# An antibody Fv against nucleoid-associated protein AUK35_09865

Our target was the Pseudomonadota nucleoid-associated protein AUK35_09865: MNIAKMMQQAKKMQDNMKQMQAELANIEATGEAGGGLVKAVVTGHHQVRSIDIDPSLFTDDDKSLLEDLVAAAVNAGMQKIEETTKAKQKDMMSGMSLPPGFSL

Our starting binder was this antibody Fv: VH: QVQLVQSGAEVKKPGASVKVSCKASGYTFTDYFLNWMRQAPGQGLEWMGWILPLGGYTKYADKFQGRVTFTLDTSISTAYMELSRLRSDDTAVYYCARLEHFEIPLMYWGQGTLVTVSS VL: DVVMTQSPLSLPVTLGQPASISCRSSQSLLNSNGNNYLHWYLQKPGQSPQLLIYKGSNRFSGVPDRFSGSGSGTDFTLKISRVEAEDVGVYYCMQSLNLRITFGQGTKLEIK

In silico complex, binder last:
């Protein structure tokens, strides 16, 4: 592979990586706990976008219960988003020619 | 497939205790409240309380507070209900049920356990 | 605890005729999210209760359209436009406004 061809492949890879990062920002997954009493929306950049807590939990004075359910919902969302983004990244990387020694 | 399988029928004398088991399968045991209900012969459904395996949280209906205890064995996905100081009016079919709290409140019921309290 | 009161408790009906069941709660079941946390279940003879109507008026999947729910707040009604033999059983309203769920006494529907 000559230097000019390597630079063309590196530019194409850079453009593909920029596109992948933009698409990951739009990916969401929802984690749930307590049979759906708490839901957490997590993004492809591993940020918690929102937490939805069913009002029925507010009539219970058990602070620890609420805290545990929120943590469980967020952890479930993080697990789902990891699975979704791995599948998406793998799909987007298919058809790319990677330079020797490059890995993601 | 969500399944709740309960222990078999029991006959007890007044003053004794009973322990009913509920083995869960087909879902993540820790993620859902398990409710306990009973139904006396010819009567309606009566809520006894719930347990959440995540953290072992419990709530008991006021009528049963002090007489009922919910416990778990998470290693075998099994919940237990123990009712003490039994009386003849505790004769009933006892149910465990999983309640969905989101969108659609589906109930997944165990088959029921008849407890007969007689002298 | 929220007290749920059903009427009638016994409901003999001729096949093909309408039936109506009332449920009243001791406090409003309308949550801040705009939903009524009131649900209807049918316990057929020898079976566990099954969901018919949720959140006041929504039919669960597979439930015939002859079943309908209405009402809001403290007063709710289940209607069957034309009773069929398979509708025999005990009907319960149940509230889930909080985690301490409560049932009505049940309404036994029979074909006369």
């Amino acid at each position: 592979m000559n230097i000019a061809k390597m630079m063309q492949q590196a530019k194409k890879m850079q453009d593909n990586m920029k596109q992948m990062q933009a698409e990951l920002a739009n990916i969401e997954a929802t984690g749930e706990a307590g049979g759906g009493l708490v839901k957490a929306v997590v993004t492809g950049h591993h940020q918690v976008r929102s937490i939805d807590i069913d009002p029925s939990l507010f009539t219970d004075d058990d602070k620890s219960l609420l805290e545990d359910l929120v943590a469980a919902a967020v952890n479930a969302g993080m697990q789902k988003i990891e699975e979704t983004t791995k599948a998406k990244q793998k799909d987007m990387m298919s058809g790319m020619s990677l330079p020797p020694g490059f890995s993601l | 497939q969500v399944q709740l399988v309960q222990s078999g029928a029991e006959v007890k004398k007044p003053g004794a205790s009973v322990k009913v088991s509920c083995k869960a399968s087909g879902y993540t045991f820790t993620d859902y409240f398990l409710n306990w209900m009973r139904q006396a012969p010819g009567q309606g459904l009566e809520w006894m309380g719930w347990i959440l395996p995540l953290g072992g949280y419990t709530k008991y209906a006021d009528k049963f507070q002090g007489r009922v205890t919910f416990t778990l064995d998470t290693s075998i996905s099994t919940a237990y209900m123990e009712l003490s100081r039994l009386r003849s009016d505790d004769t009933a079919v006892y149910y465990c049920a999983r309640l969905e709290h989101f969108e659609i409140p589906l109930m997944y019921w165990g088959q029921g356990t008849l407890v007969t309290v007689s002298s | 605890d929220v007290v749920m009161t059903q009427s009638p408790l016994s409901l003999p009906v001729t096949l093909g005729q309408p039936a109506s069941i009332s449920c009243r709660s001791s406090q409003s079941l309308l949550n801040s999210n705009g939903n009524n946390y009131l649900h209807w279940y049918l316990q057929k003879p020898g079976q566990s209760p099954q969901l018919l109507i949720y959140k006041g008026s929504n039919r669960f999947s597979g439930v015939p359209d002859r079943f309908s729910g209405s009402g809001s707040g403290t007063d709710f009604t289940l209607k069957i436009s034309r009773v069929e033999a398979e509708d025999v059983g005990v009907y319960y309203c149940m509230q889930s406004l909080n985690l301490r769920i409560t049932f009505g006494q049940g309404t036994k529907l029979e074909i006369k």

We number each chain sequentially. Binder residues carry HC for the heavy chain or LC for the light chain, and all others belong to the target. The structures and binding effects, however plausible, were computed and never measured.

The site had three parts. A glycine loop, Gly34 to Gly36, offered exposed backbone to HC, with hydrophobic Leu37 alongside. A helix presented Leu65, Asp68 and Leu69 to CDR-H2. The stretch from Asp54 to Thr59 faced LC. Each mutant was built on and compared with the best design so far, which we call the parent.

## 1. HC L99G + HC L106S + LC N31D

With these edits, the binder's predicted hold on the target loosened. LC Asp31 only grazed Pro55, where asparagine had packed. Neither HC position had a steady target contact before or after, so any cost of shrinking those leucines was presumably indirect, perhaps through the shape of CDR-H3. We kept the starting design.

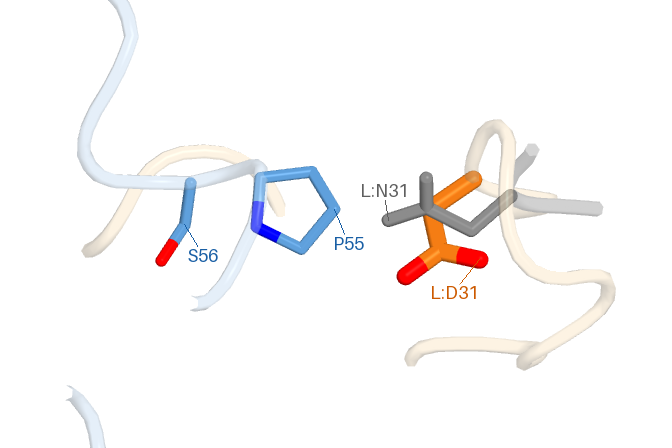
LC N31D is shown near Pro55 and Ser56, with the old side chain gray, the new one orange and target residues blue. The close-ups each come from a single predicted structure, whose polar contacts are dashed; the text counts only contacts that most of the models share.

## 2. HC L52I + LC L99H

This pair probably made a far worse binder, according to the prediction. In the parent, HC Leu52 rested against Leu69, and LC Leu99 brushed several residues, including Leu37 and Leu57. The mutant could not be placed reliably on the target, so contacts could not explain the loss. It was dropped.

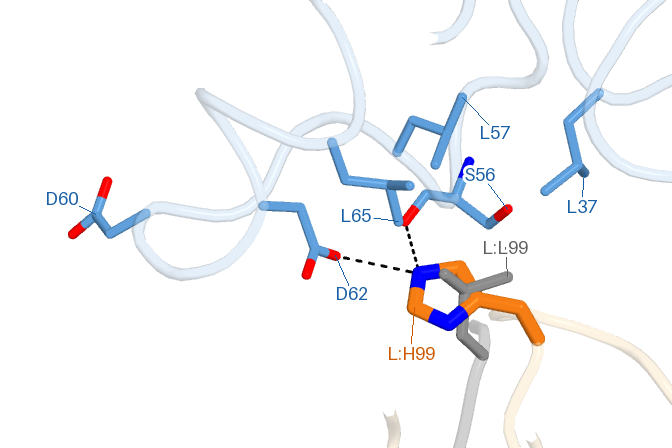
LC L99H is shown with target Leu37, Ser56, Leu57, Asp60, Asp62 and Leu65.

## 3. HC H101F + LC N31L

For this binder, the two edits were predicted to hinder binding. HC Phe101 kept the backbone hydrogen bond to Gly35 and the packing against Leu37, while LC Leu31 still met Pro55. The more hydrophobic side chains found no new partners, but the contacts left the decline unexplained. The parent stayed.

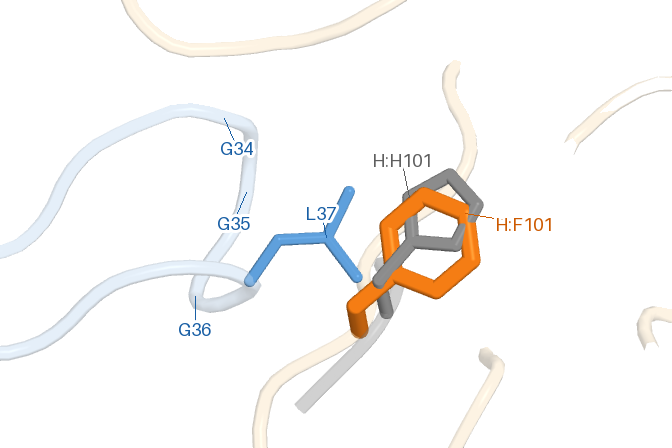
HC H101F is shown beside target Gly34 through Leu37.

## 4. HC Y57H + LC Y37R

Given these edits, the binder was expected to bind the target better. LC Arg37 replaced tyrosine's hydrogen bond to Asp54 with a salt bridge. The smaller HC His57 kept contact with Ser64 and Leu65 and still hydrogen-bonded to Asp68, although HC Lys59 lost its bridge to Asp60. Pairing a positive charge with Asp54 plausibly helped, but the edits were not tested apart. This mutant became the parent.

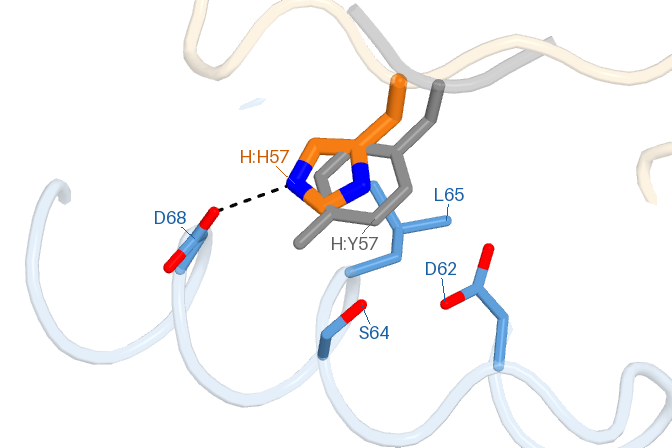
HC Y57H is shown with target Asp62, Ser64, Leu65 and Asp68.

## 5. LC N31D + LC S96N + LC L97Y

In silico, this trio raised the predicted affinity. LC Tyr97 laid its larger side chain against Thr59, LC Asp31 settled onto Pro55, and LC Asn96 remained marginal. HC Lys59 gained salt bridges to Asp60 and Asp62, while HC Asp31 lost its backbone bonds to the glycine loop. Notice that LC N31D had also appeared in mutant 1, with the opposite outcome: a group's result need not describe each member. All three edits were carried forward.

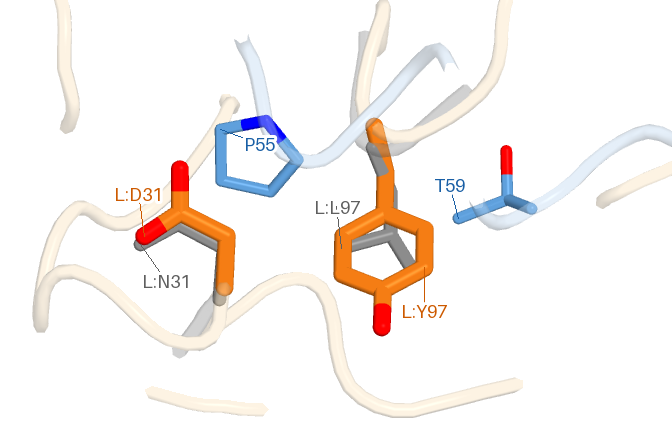
LC L97Y + LC N31D are shown with target Pro55 and Thr59.

## 6. HC H101G + LC N98T

Relative to the parent, these edits made the modelled interaction neither clearly stronger nor weaker. HC Gly101 gave up histidine's packing against Gly35 and Gly36, but HC Asp31 and HC Tyr32 re-engaged Gly35, possibly compensating. LC Thr98 met Thr59 as asparagine had. We kept the parent.

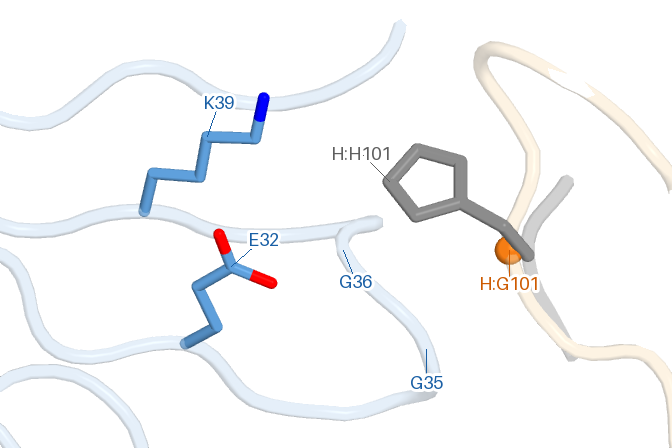
HC H101G is shown with target Glu32, Gly35, Gly36 and Lys39.

## 7. HC L54Y + HC F102H + LC N33D + LC R37L

With these four edits, the computed grip loosened. LC Leu37, uncharged, lost the bridge to Asp54, and LC Asp33 drew back from Pro55. HC His102 lost phenylalanine's contact with target Leu37 and its backbone bond to Gly35. HC Tyr54 gained packing against Asp68 and Ala72, apparently too little to compensate. Nothing was retained.

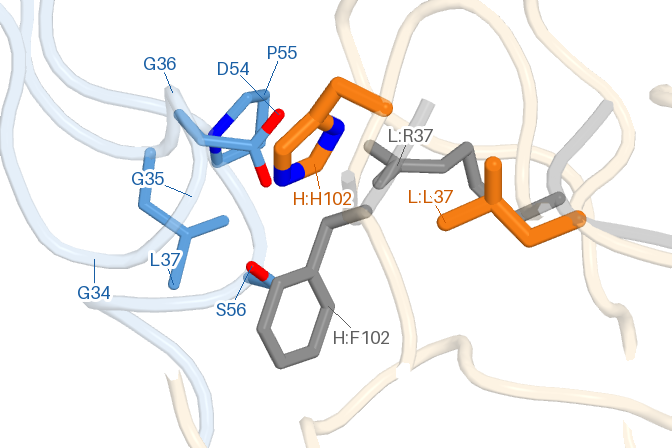
HC F102H + LC R37L are shown with target Gly34 through Leu37 and Asp54 through Ser56.

## 8. HC D31E + HC F102V + LC L99P

The prediction here was probably a worse binder. HC Val102 and LC Pro99 both lost contact with Leu37, and the proline also left Leu57. HC Glu31 made backbone bonds to Gly34 and Gly35, but the lost hydrophobic packing may have mattered more. The parent stood.

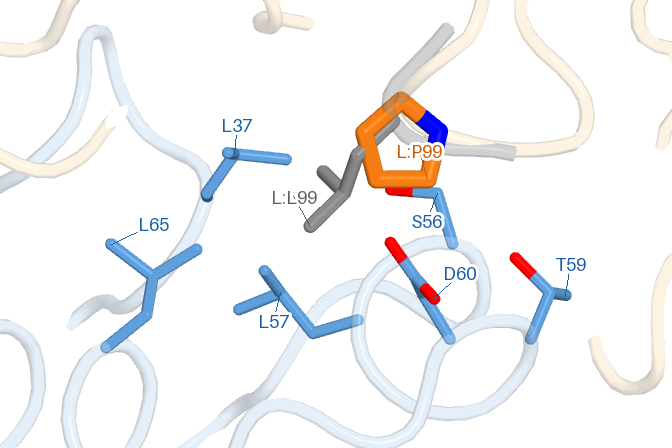
LC L99P is shown with target Leu37, Ser56, Leu57, Thr59, Asp60 and Leu65.

## 9. HC F33E + LC D31Y + LC N33M

For this binder, the combination hindered modelled binding. HC Glu33 lost the aromatic ring's packing against Gly34 and Leu37, and a carboxylate likely suited that nonpolar patch poorly. LC Tyr31 added a hydrogen bond to the Ser56 backbone, but LC Met33 left Pro55. We set the mutant aside.

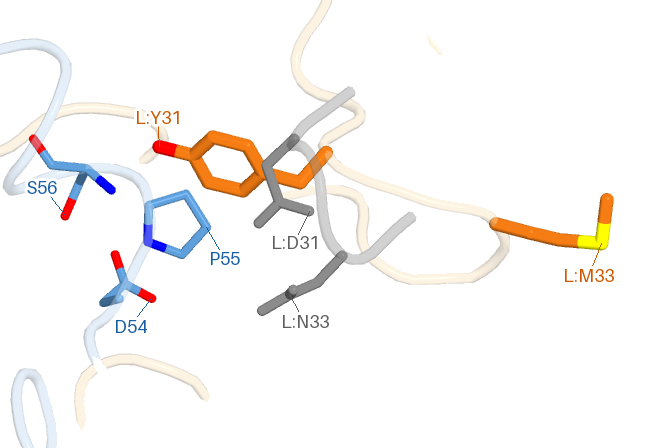
LC D31Y + LC N33M are shown with target Asp54, Pro55 and Ser56.

## 10. LC N33H + LC R37Y

Given this pair, the binder was expected to bind far worse. The restored LC Tyr37 offered Asp54 a hydrogen bond in place of a salt bridge, and LC His33 lost Pro55. This echoed mutant 4 in reverse, though either edit could have contributed. The parent was unchanged.

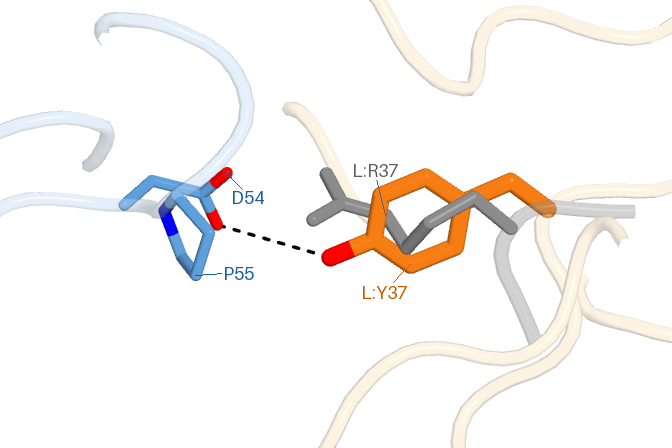
LC R37Y is shown with target Asp54 and Pro55.

## 11. HC L99M + HC F102P + HC L106K + LC N98T

In silico, these edits raised the expected affinity. HC Pro102 lost the backbone bond to Gly35 but nestled against Gly36 and Leu37. HC Asp31 regained its backbone bonds to Gly34 and Gly35 as HC His101 lost its packing there. Proline may have stiffened CDR-H3 in a useful shape, though indirect effects of HC Met99 and HC Lys106, which made no lasting target contact, were also possible. LC Thr98 stayed against Thr59. This mutant became the parent.

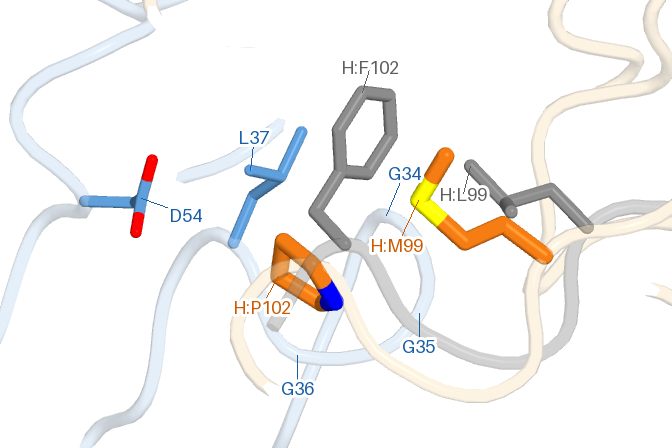
HC F102P + HC L99M are shown with target Gly34 through Leu37 and Asp54.

## 12. HC F33Y + HC P102G + LC R37Q

Relative to the parent, these edits made the predicted interaction weaker. Each gave something up: HC Tyr33 lost Leu65, HC Gly102 lost Gly36 and Leu37, and neutral LC Gln37 lost Asp54. We could not apportion the cost, and none was kept.

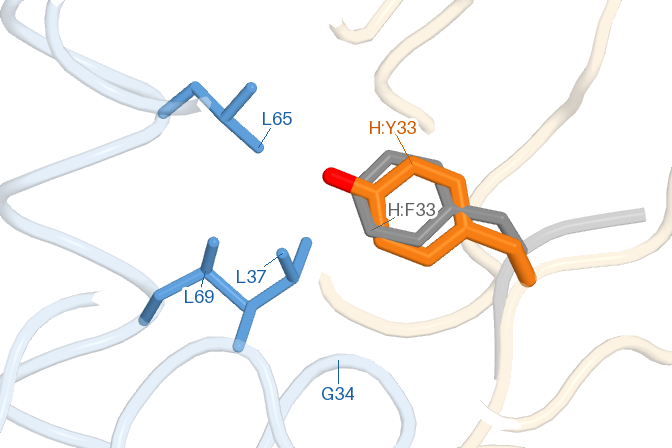
HC F33Y is shown with target Gly34, Leu37, Leu65 and Leu69.

## 13. HC D31N + LC Y97H

With this pair, the modelled hold was essentially unchanged. HC Asn31 kept the main-chain bonds and added hydrogen bonds to the backbone of Glu32 and Gly34, plus packing against Ala33. LC His97, however, only skimmed Thr59. Gain and loss may have cancelled, and the parent stayed.

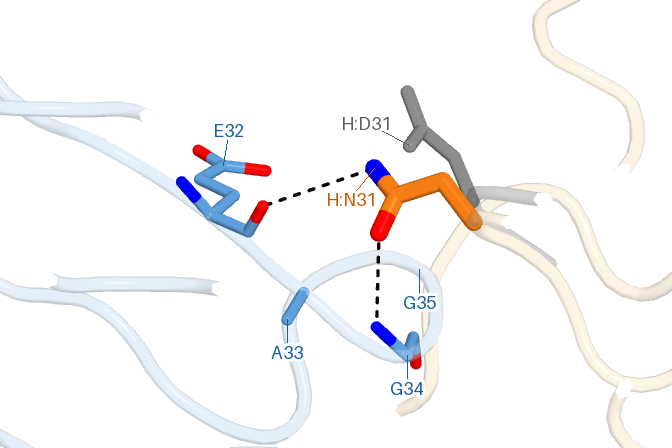
HC D31N is shown with target Glu32 through Gly35.

## 14. HC D31R + HC F33Y + LC N96Y + LC Y97F

By prediction, this was probably a poorer binder. HC Arg31 preserved the backbone bonds but brought its positive charge near Lys80, where repulsion was plausible. HC Tyr33 again lost Leu65, and LC Asn33 slipped off Pro55. LC Phe97 still met Thr59, while LC Tyr96 made only glancing contact. We kept the parent.

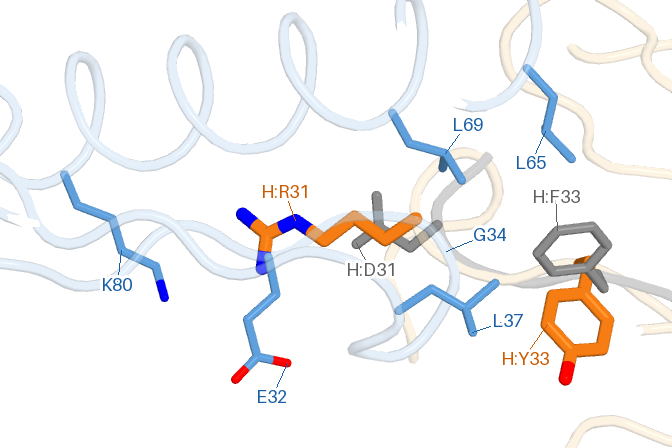
HC D31R + HC F33Y are shown with target residues including Gly34, Leu37, Leu65 and Lys80.

## 15. LC S32R + LC N33D + LC R37H

For this binder, these edits were computed to hinder binding. LC His37, shorter than arginine and mostly neutral, scarcely reached Asp54. Neither LC Arg32 nor LC Asp33 held the target steadily, and LC Asp31 also lost its packing against Pro55. The mutant was not carried forward.

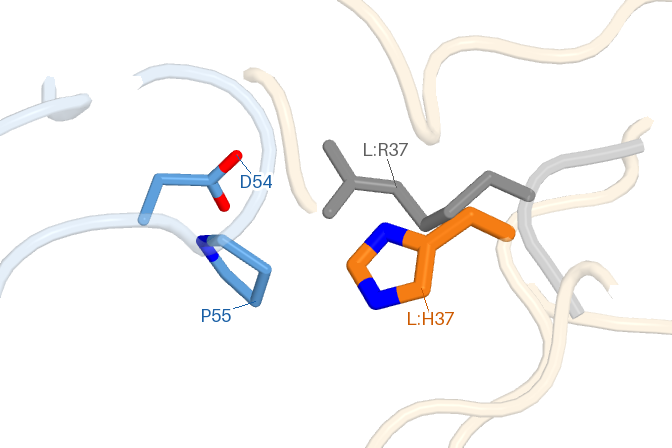
LC R37H is shown with target Asp54 and Pro55.

## What this target wants

The best design was mutant 11, predicted to bind far better than the start, with moderate confidence in its interface. It carried HC Y57H + L99M + F102P + L106K and LC N31D + Y37R + S96N + L97Y + N98T.

Its sequence was: VH: QVQLVQSGAEVKKPGASVKVSCKASGYTFTDYFLNWMRQAPGQGLEWMGWILPLGGHTKYADKFQGRVTFTLDTSISTAYMELSRLRSDDTAVYYCARMEHPEIPKMYWGQGTLVTVSS VL: DVVMTQSPLSLPVTLGQPASISCRSSQSLLDSNGNNRLHWYLQKPGQSPQLLIYKGSNRFSGVPDRFSGSGSGTDFTLKISRVEAEDVGVYYCMQNYTLRITFGQGTKLEIK

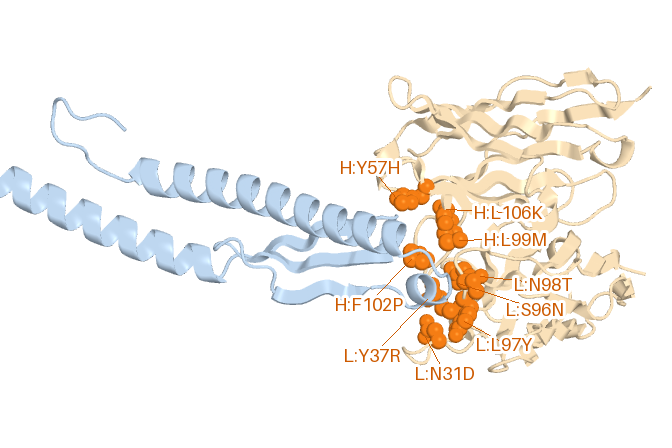
The final complex is shown with the target pale blue, the binder pale orange and side chains that differ from the start as orange spheres.

Because edits always came in groups, the lessons are inferences. On LC, the predictions favored Arg37 opposite target Asp54, LC Asn33 against Pro55, and an aromatic ring such as LC Tyr97 against Thr59. Every mutant that replaced LC Arg37 or LC Asn33 fared worse.

At the glycine loop, they favored backbone hydrogen bonds and close nonpolar packing. HC position 31 accepted aspartate or asparagine, HC Pro102 covered Gly36 and Leu37, and HC Phe33 spanned Gly34, Leu37 and Leu65. Nearby, HC Trp50 and HC Leu52 covered the helix leucines, while polar HC His57 and positive HC Lys59 met Asp68 and Asp62.

The predictions argued against adding charge or a hydroxyl at HC Phe33, placing a positive side chain near Lys80, or trading LC Leu99 for histidine or proline. Above all, they favored keeping the target's leucines covered and giving its Asp54 a long, positively charged partner.